# Nanobody substitutions against a bacterial isochorismatase hydrolase

The target is a bacterial isochorismatase hydrolase.

Target sequence: MDEHTRPEFSRSALLTIDLQRDFLDVPGTRAVLPAVRRLTAAFRAAGRPVVHVVRLYLPTAATPTPARVPARGAVPGSAGSQLADDLGGQLDHEALLAGQFQEFGPGEHAMYKPRWSAFYGTRLREHLRATGVTTVVVAGCNYPNCPRSTLVDATERDFRTVAVRDAISGWAAAADRELAGMGIACLPAADVLAGLGES

Starting nanobody, numbered sequentially: QVQLVESGGGLVQAGGSLRLSCAASGSISNFLAMGWYRQAPGKQRELVAAIFSDGVTVYADSVKGRFTISRDNAKNTVYLQMNSLKPGDTAVYYCNLQIRRGGRHSLYWGQGTQVTVSS

Modelled complex:
Amino acid sequence: MDEHTRPEFSRSALLTIDLQRDFLDVPGTRAVLPAVRRLTAAFRAAGRPVVHVVRLYLPTAATPTPARVPARGAVPGSAGSQLADDLGGQLDHEALLAGQFQEFGPGEHAMYKPRWSAFYGTRLREHLRATGVTTVVVAGCNYPNCPRSTLVDATERDFRTVAVRDAISGWAAAADRELAGMGIACLPAADVLAGLGES
Amino acid sequence: QVQLVESGGGLVQAGGSLRLSCAASGSISNFLAMGWYRQAPGKQRELVAAIFSDGVTVYADSVKGRFTISRDNAKNTVYLQMNSLKPGDTAVYYCNLQIRRGGRHSLYWGQGTQVTVSS
Repeated sequence: MDEHTRPEFSRSALLTIDLQRDFLDVPGTRAVLPAVRRLTAAFRAAGRPVVHVVRLYLPTAATPTPARVPARGAVPGSAGSQLADDLGGQLDHEALLAGQFQEFGPGEHAMYKPRWSAFYGTRLREHLRATGVTTVVVAGCNYPNCPRSTLVDATERDFRTVAVRDAISGWAAAADRELAGMGIACLPAADVLAGLGES
Repeated sequence: QVQLVESGGGLVQAGGSLRLSCAASGSISNFLAMGWYRQAPGKQRELVAAIFSDGVTVYADSVKGRFTISRDNAKNTVYLQMNSLKPGDTAVYYCNLQIRRGGRHSLYWGQGTQVTVSS
């Protein structure tokens, strides 16, 4: 394992991507929730940052673009836009849409992203740098889209990166090779938990 | 408001067994996770076993097959059955509780109970 890409769990943060009630029917997404709950509990216990990244679809007549897909639920103010049970607190959609990080507890926040990547058009990089984070651990819904885009953007910003393969829905057989070629560590949740305990 | 009381620690010979208990007192609203962490001298605190709100359990690789976590929901108590103990299991064991209250997460630690495994 290359030294410059090796995860540094003592300086890690967990990102959960789009684990919202309306998205639980995306194939495989409900099935990853137990692993994500273990990860969030472990990061809290280790005193490491947790960021719940959410997608919100404003009601609009605007024509879709390649990056602005048609709304599929998660409308601000709806029950379906809320995080899955036990992941975080009640979302304050007005604060989130204004670009604020909503605090759920010490080191635990929610944020809104307008596109696939949690880094695009957001203050996520600045938020992570302010707490000394070097390693980004990604879980969520679903690999071909938001988690993959977020992983790539994290590496482009010189974060060490971990994709938690059994905590990301839609994990494809080729994903391990593709991500490893970019220096992204693909680990099961059990190995992330072990790495946190030994840091 | 929440207090965790650990019990069941002590001195035991290698190969022996102990059963740890952690009782949560006070107002428990939305249970998220309850578990055991341990810290040996000169080491960081590490996860041993946890049980989550959906009943799923997780174990450190070093204790799988030897330790069993269980929960009595009616008593807000979690147990750790520790079998086939090894000198390497010597540590202070801490109970941890995570709950959600009023849209926020609260995390509680017990004061710890010593487990010493002699060879």

All structures and binding changes described here are computed predictions, not experimental observations.

## V58Y + H105E

The binder's V58 (CDR2) touches target R38 and L193, while H105 (CDR3) rests on target R44 and hydrogen-bonds to E108 and the F104 backbone. What happens with tyrosine and glutamate in their places?

Computed binding goes down sharply, and no reliable pose emerges. Glutamate may repel target E108, or tyrosine may crowd its site. The starting design remains the parent sequence.

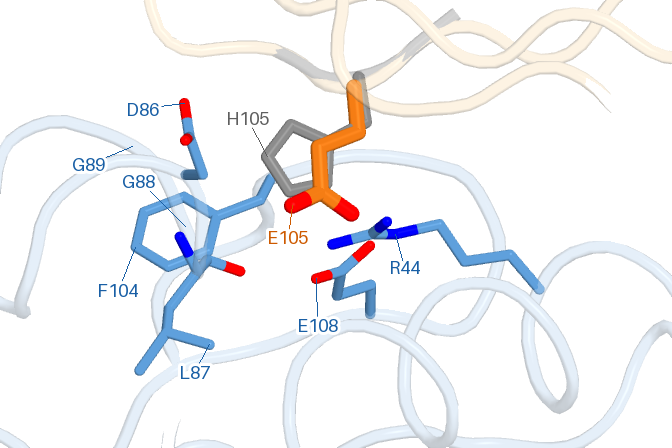
H105E laid onto the parent's pose near target R44, F104 and E108, with the old side chain gray, the new one orange and target residues blue. Each close-up shows one of several predicted models, with close polar atoms joined by dashes; the discussion ignores those that don't recur across predictions.

## D54G + R100Y

The binder's D54 (CDR2) and R100 (CDR3) form salt bridges with target R37 and D86, respectively. How do uncharged replacements fare?

They are predicted to be very damaging, leaving the placement uncertain. Removing both charge pairs at once could be the cause.

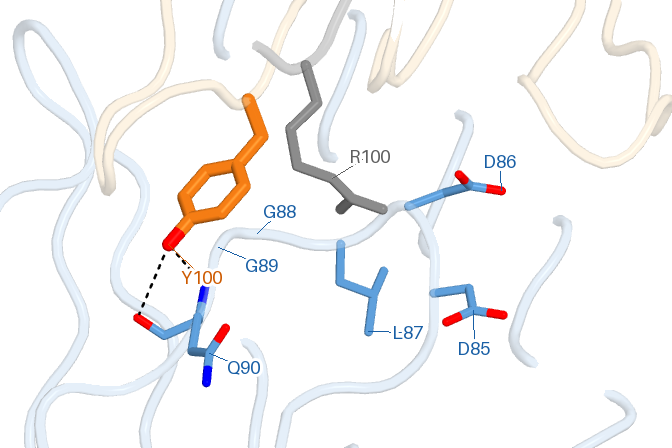
R100Y near target D86 and G88.

## L32F + N96T

In CDR1, L32 lies against target D86, while N96 in CDR3 grazes target A45. What do an aromatic ring and a branched side chain do here?

The modelled interface deteriorates badly, with no dependable pose. Phenylalanine may be too bulky, though threonine could equally be responsible.

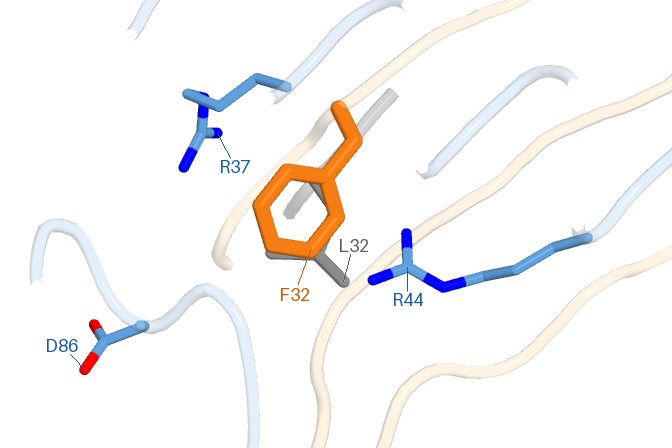
L32F near target R37, R44 and D86.

## N30S + H105Y

The binder's N30 (CDR1) has no lasting target contact, whereas H105 bonds to target F104 and E108. How do serine and tyrosine compare?

Predicted affinity falls, and the pose is unresolved. The larger ring may fit poorly in histidine's space.

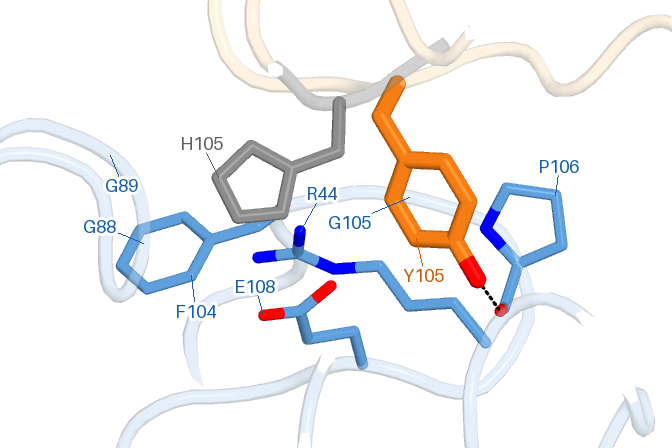
H105Y near target R44, F104 and E108.

## A33G + L107V

A33 in CDR1 brushes target A41, and L107 in CDR3 leans on target R44. What follows from shortening both?

Computed binding goes down, without a trustworthy pose. Valine might not reach R44, and glycine might loosen CDR1.

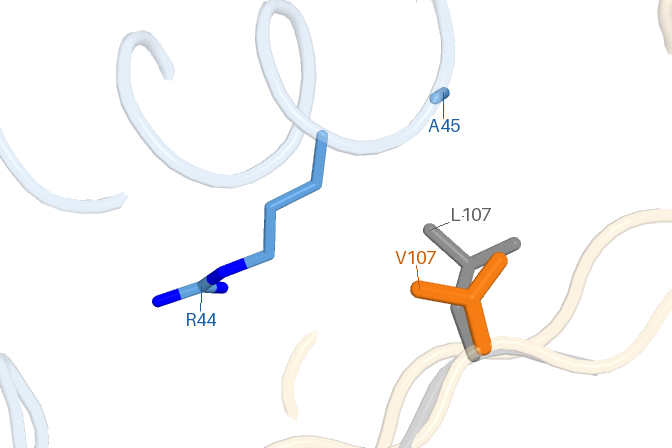
L107V near target R44 and A45.

## L32I + V58A

The binder's L32 meets target D86, and V58 meets target R38 and L193. What if one changes its branching and the other shrinks?

The modelled interface improves greatly, making this variant the parent sequence. I32 still touches D86, and A58 keeps R38 but leaves L193. In the binder's framework, Y37 and Q44 gain hydrogen bonds to the backbones of target A41 and G197. A smaller residue at 58 may let the framework settle closer, although neither substitution is tested alone.

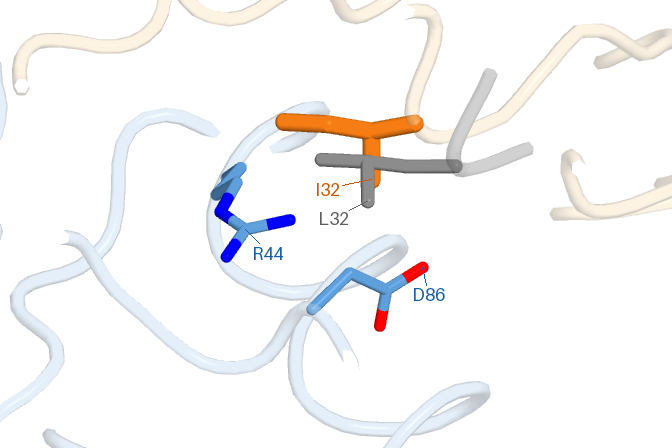
L32I near target R44 and D86.

## N30G + M34V

Neither N30 nor M34, both in CDR1, touches the target consistently. Does replacing them with glycine and valine matter?

Predicted affinity rises, and both substitutions are carried forward. The new residues also lack lasting contacts, so any benefit is presumably indirect, perhaps through loop shape.

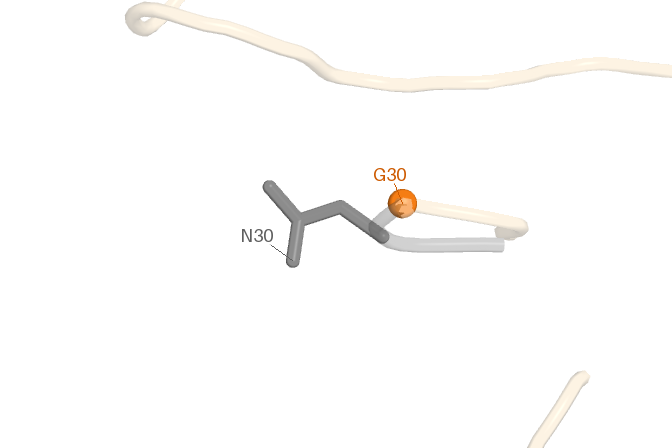
N30G, with no target residue close enough to be drawn.

## N96Y + G103K

Within CDR3, N96 skims target A45, and G103 skims target G89, E103 and F104. What do larger side chains bring?

The pair is predicted to be severely damaging. Y96 presses on A45, but K103 finds no regular partner. The binder shifts, losing I32's contact with target D86 and Q44's backbone bond to target G197. The added bulk may displace it.

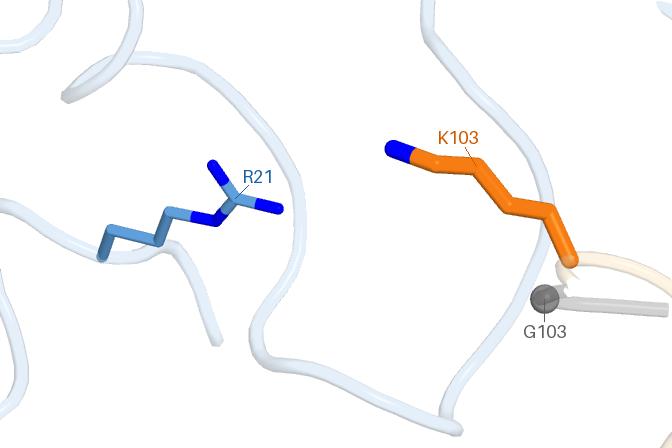
G103K near target R21, with the old binder laid onto the new pose.

## A58Y + R104T

The binder's A58 touches target R38, while its R104 (CDR3) pairs with target E103 and lies on F104. How do tyrosine and threonine perform?

Computed binding goes down steeply. T104 keeps the F104 contact without the salt bridge. Y58 reaches target R38 and L193, but the binder's L47 and Y59 lose their contacts with R38. Both variants carrying Y58 do poorly, suggesting crowding, though the lost charge may also matter.

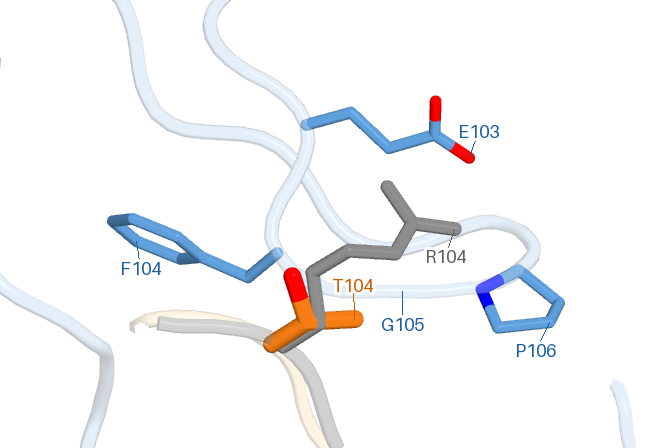
R104T near target E103 and F104.

## I32P + Y59R

I32 sits against target D86, and the backbone of Y59 (CDR2) hydrogen-bonds to target R38. What is the effect of proline and arginine?

Predicted affinity falls a long way, and no convincing pose is found. Proline could distort CDR1, while arginine could repel R38.

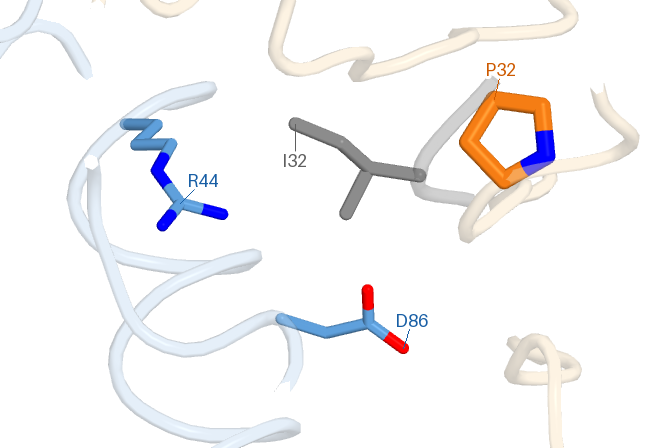
I32P near target R44 and D86.

## F52I + Y59P

In CDR2, F52 covers target R37 and A41, and Y59 bonds to target R38 through its backbone. What happens when both rings give way to aliphatic residues?

The modelled interface deteriorates markedly. I52 touches R37 and R38 but leaves A41, and P59 loses steady contact. Proline has no backbone NH to donate and isoleucine covers less surface, so either could contribute.

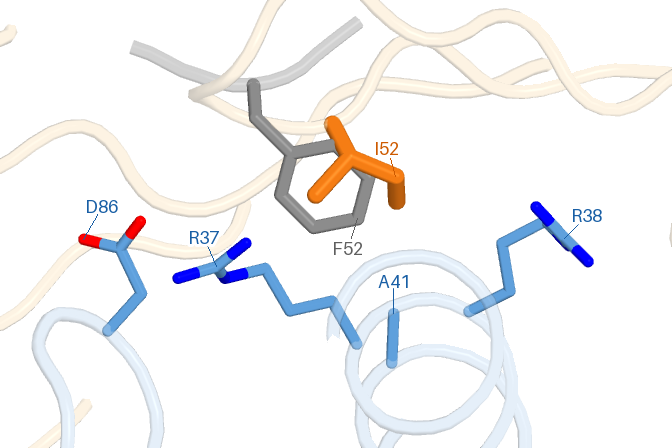
F52I near target R37, R38 and A41.

## I32L + S106N

The binder's I32 contacts target D86, while S106 (CDR3) has no consistent partner. What comes of restoring leucine and adding asparagine?

Computed binding goes down substantially. L32 still meets D86, and N106 remains unengaged, so the contacts do not explain the loss.

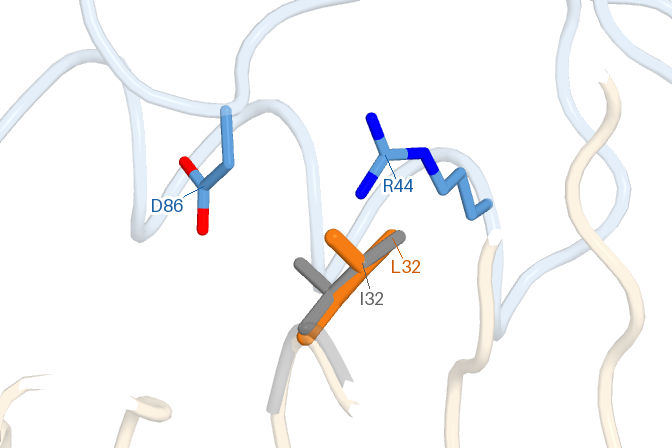
I32L near target R44 and D86.

## R100F + H105P

In this parent sequence, R100 touches target G88 and bonds to the D86 backbone, but lies near the positive target R44. H105 contacts R44 and hydrogen-bonds to target F104 and E108. How do two nonpolar replacements fare?

They are predicted to be advantageous and enter the parent sequence. The pose shifts, with F100 against D86 and P105 against R44 and G88. The binder's framework gains contacts with target S10, A46 and S199, while I32 leaves D86. Relieved repulsion and a stiffer CDR3 may outweigh the lost hydrogen bonds. The earlier poor result with Y100 came on a different parent and alongside D54G, so it need not reflect the ring.

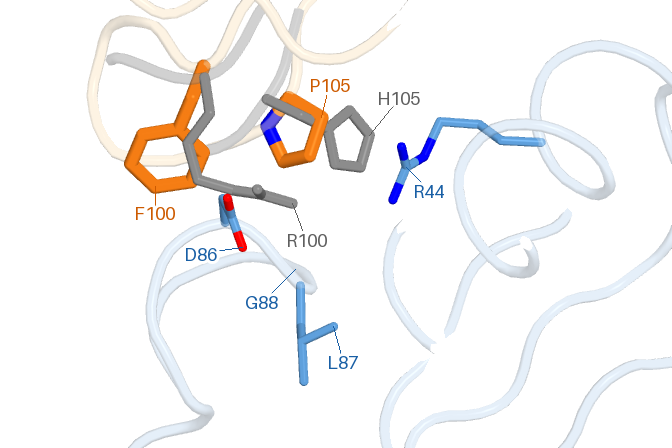
R100F + H105P near target R44, D86 and G88, with the old binder laid onto the new pose.

## I32L + F52Y

The binder's I32 now only grazes target A41, while F52 lies across target R38, A41 and L193. What difference do leucine and an added hydroxyl make?

Predicted affinity falls. Y52 keeps the same partners, and L32 brushes target R44 and D86. Framework contacts with target S10, A46 and S199 disappear, and the binder's D61 nears the like-charged target E198. The hydroxyl may nudge the binder aside, but both returns to L32 also accompany losses.

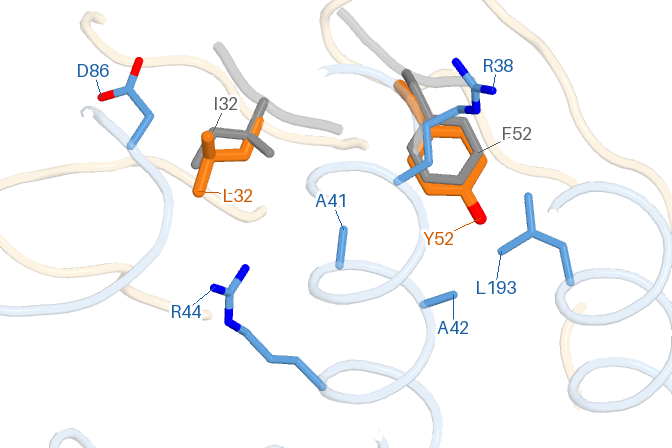
I32L + F52Y near target R38, A41, D86 and L193.

## F52I + R104Q

F52 spans target R38, A41 and L193, and the binder's R104 rests on target F104 and bonds to its backbone. How do isoleucine and glutamine compare?

The modelled interface deteriorates severely, leaving no credible pose. Both variants with I52 do badly, consistent with a need for a flat ring, although glutamine may share the blame.

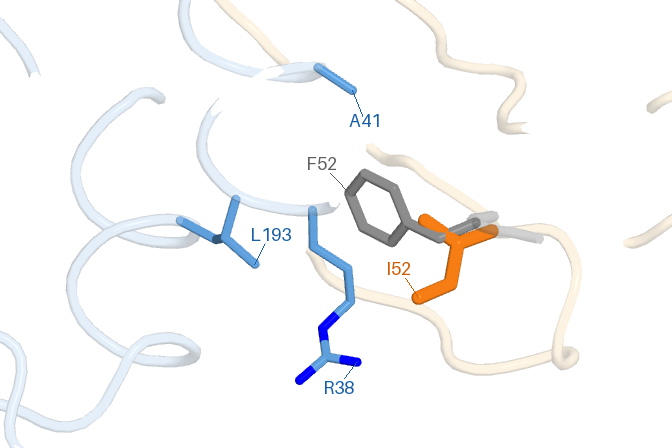
F52I laid onto the parent's pose near target R38, A41 and L193.

## V56Q + F100N

The binder's V56 (CDR2) touches target R38, and F100 touches target D86. What happens when both become amides?

The pair is predicted to be tolerated, with essentially no change, and the parent sequence stays. Q56 keeps the R38 contact, and N100 hydrogen-bonds to D86. Both sites appear to accept polar residues.

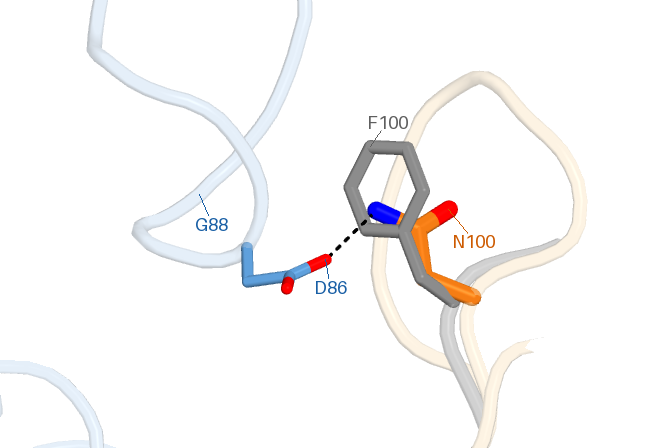
F100N near target D86 and G88.

## What the predictions favor

The best design carries N30G + L32I + M34V + V58A + R100F + H105P. It has a confidently modelled interface and much better computed binding than the start.

Final sequence: QVQLVESGGGLVQAGGSLRLSCAASGSISGFIAVGWYRQAPGKQRELVAAIFSDGVTAYADSVKGRFTISRDNAKNTVYLQMNSLKPGDTAVYYCNLQIFRGGRPSLYWGQGTQVTVSS

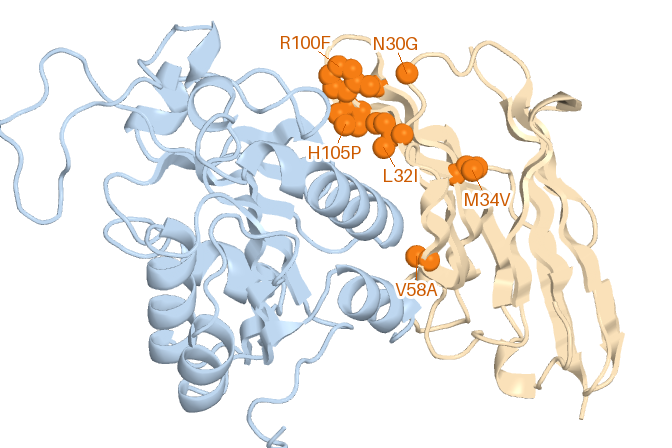
The final complex, with the target pale blue, the binder pale orange and side chains that differ from the start as orange spheres.

The predictions favor a binder that covers the target helix running from R38 to A46. On the binder, that means phenylalanine at 52 over target R38, A41 and L193, a small residue at 58, and an acidic D54 paired with R38. Its Q98 hydrogen-bonds to target A41 and R44, L107 lies along R44, and Y37 and W109 cover A45. Framework residues 43–47 and D61 add hydrogen bonds and close contacts, largely with the target's C-terminal end.

Toward target R44 and the D86–G88 loop, the favored combination is an uncharged binder residue at 100 with proline at 105. The binder's R104 holds target F104, and its CDR1 does best with G30, I32 and V34.

The predictions argue against replacing the binder's F52 or R104, putting tyrosine at 58, or placing proline at 32 or 59. Because every variant changes two residues, these preferences are inferences from pairs rather than isolated effects.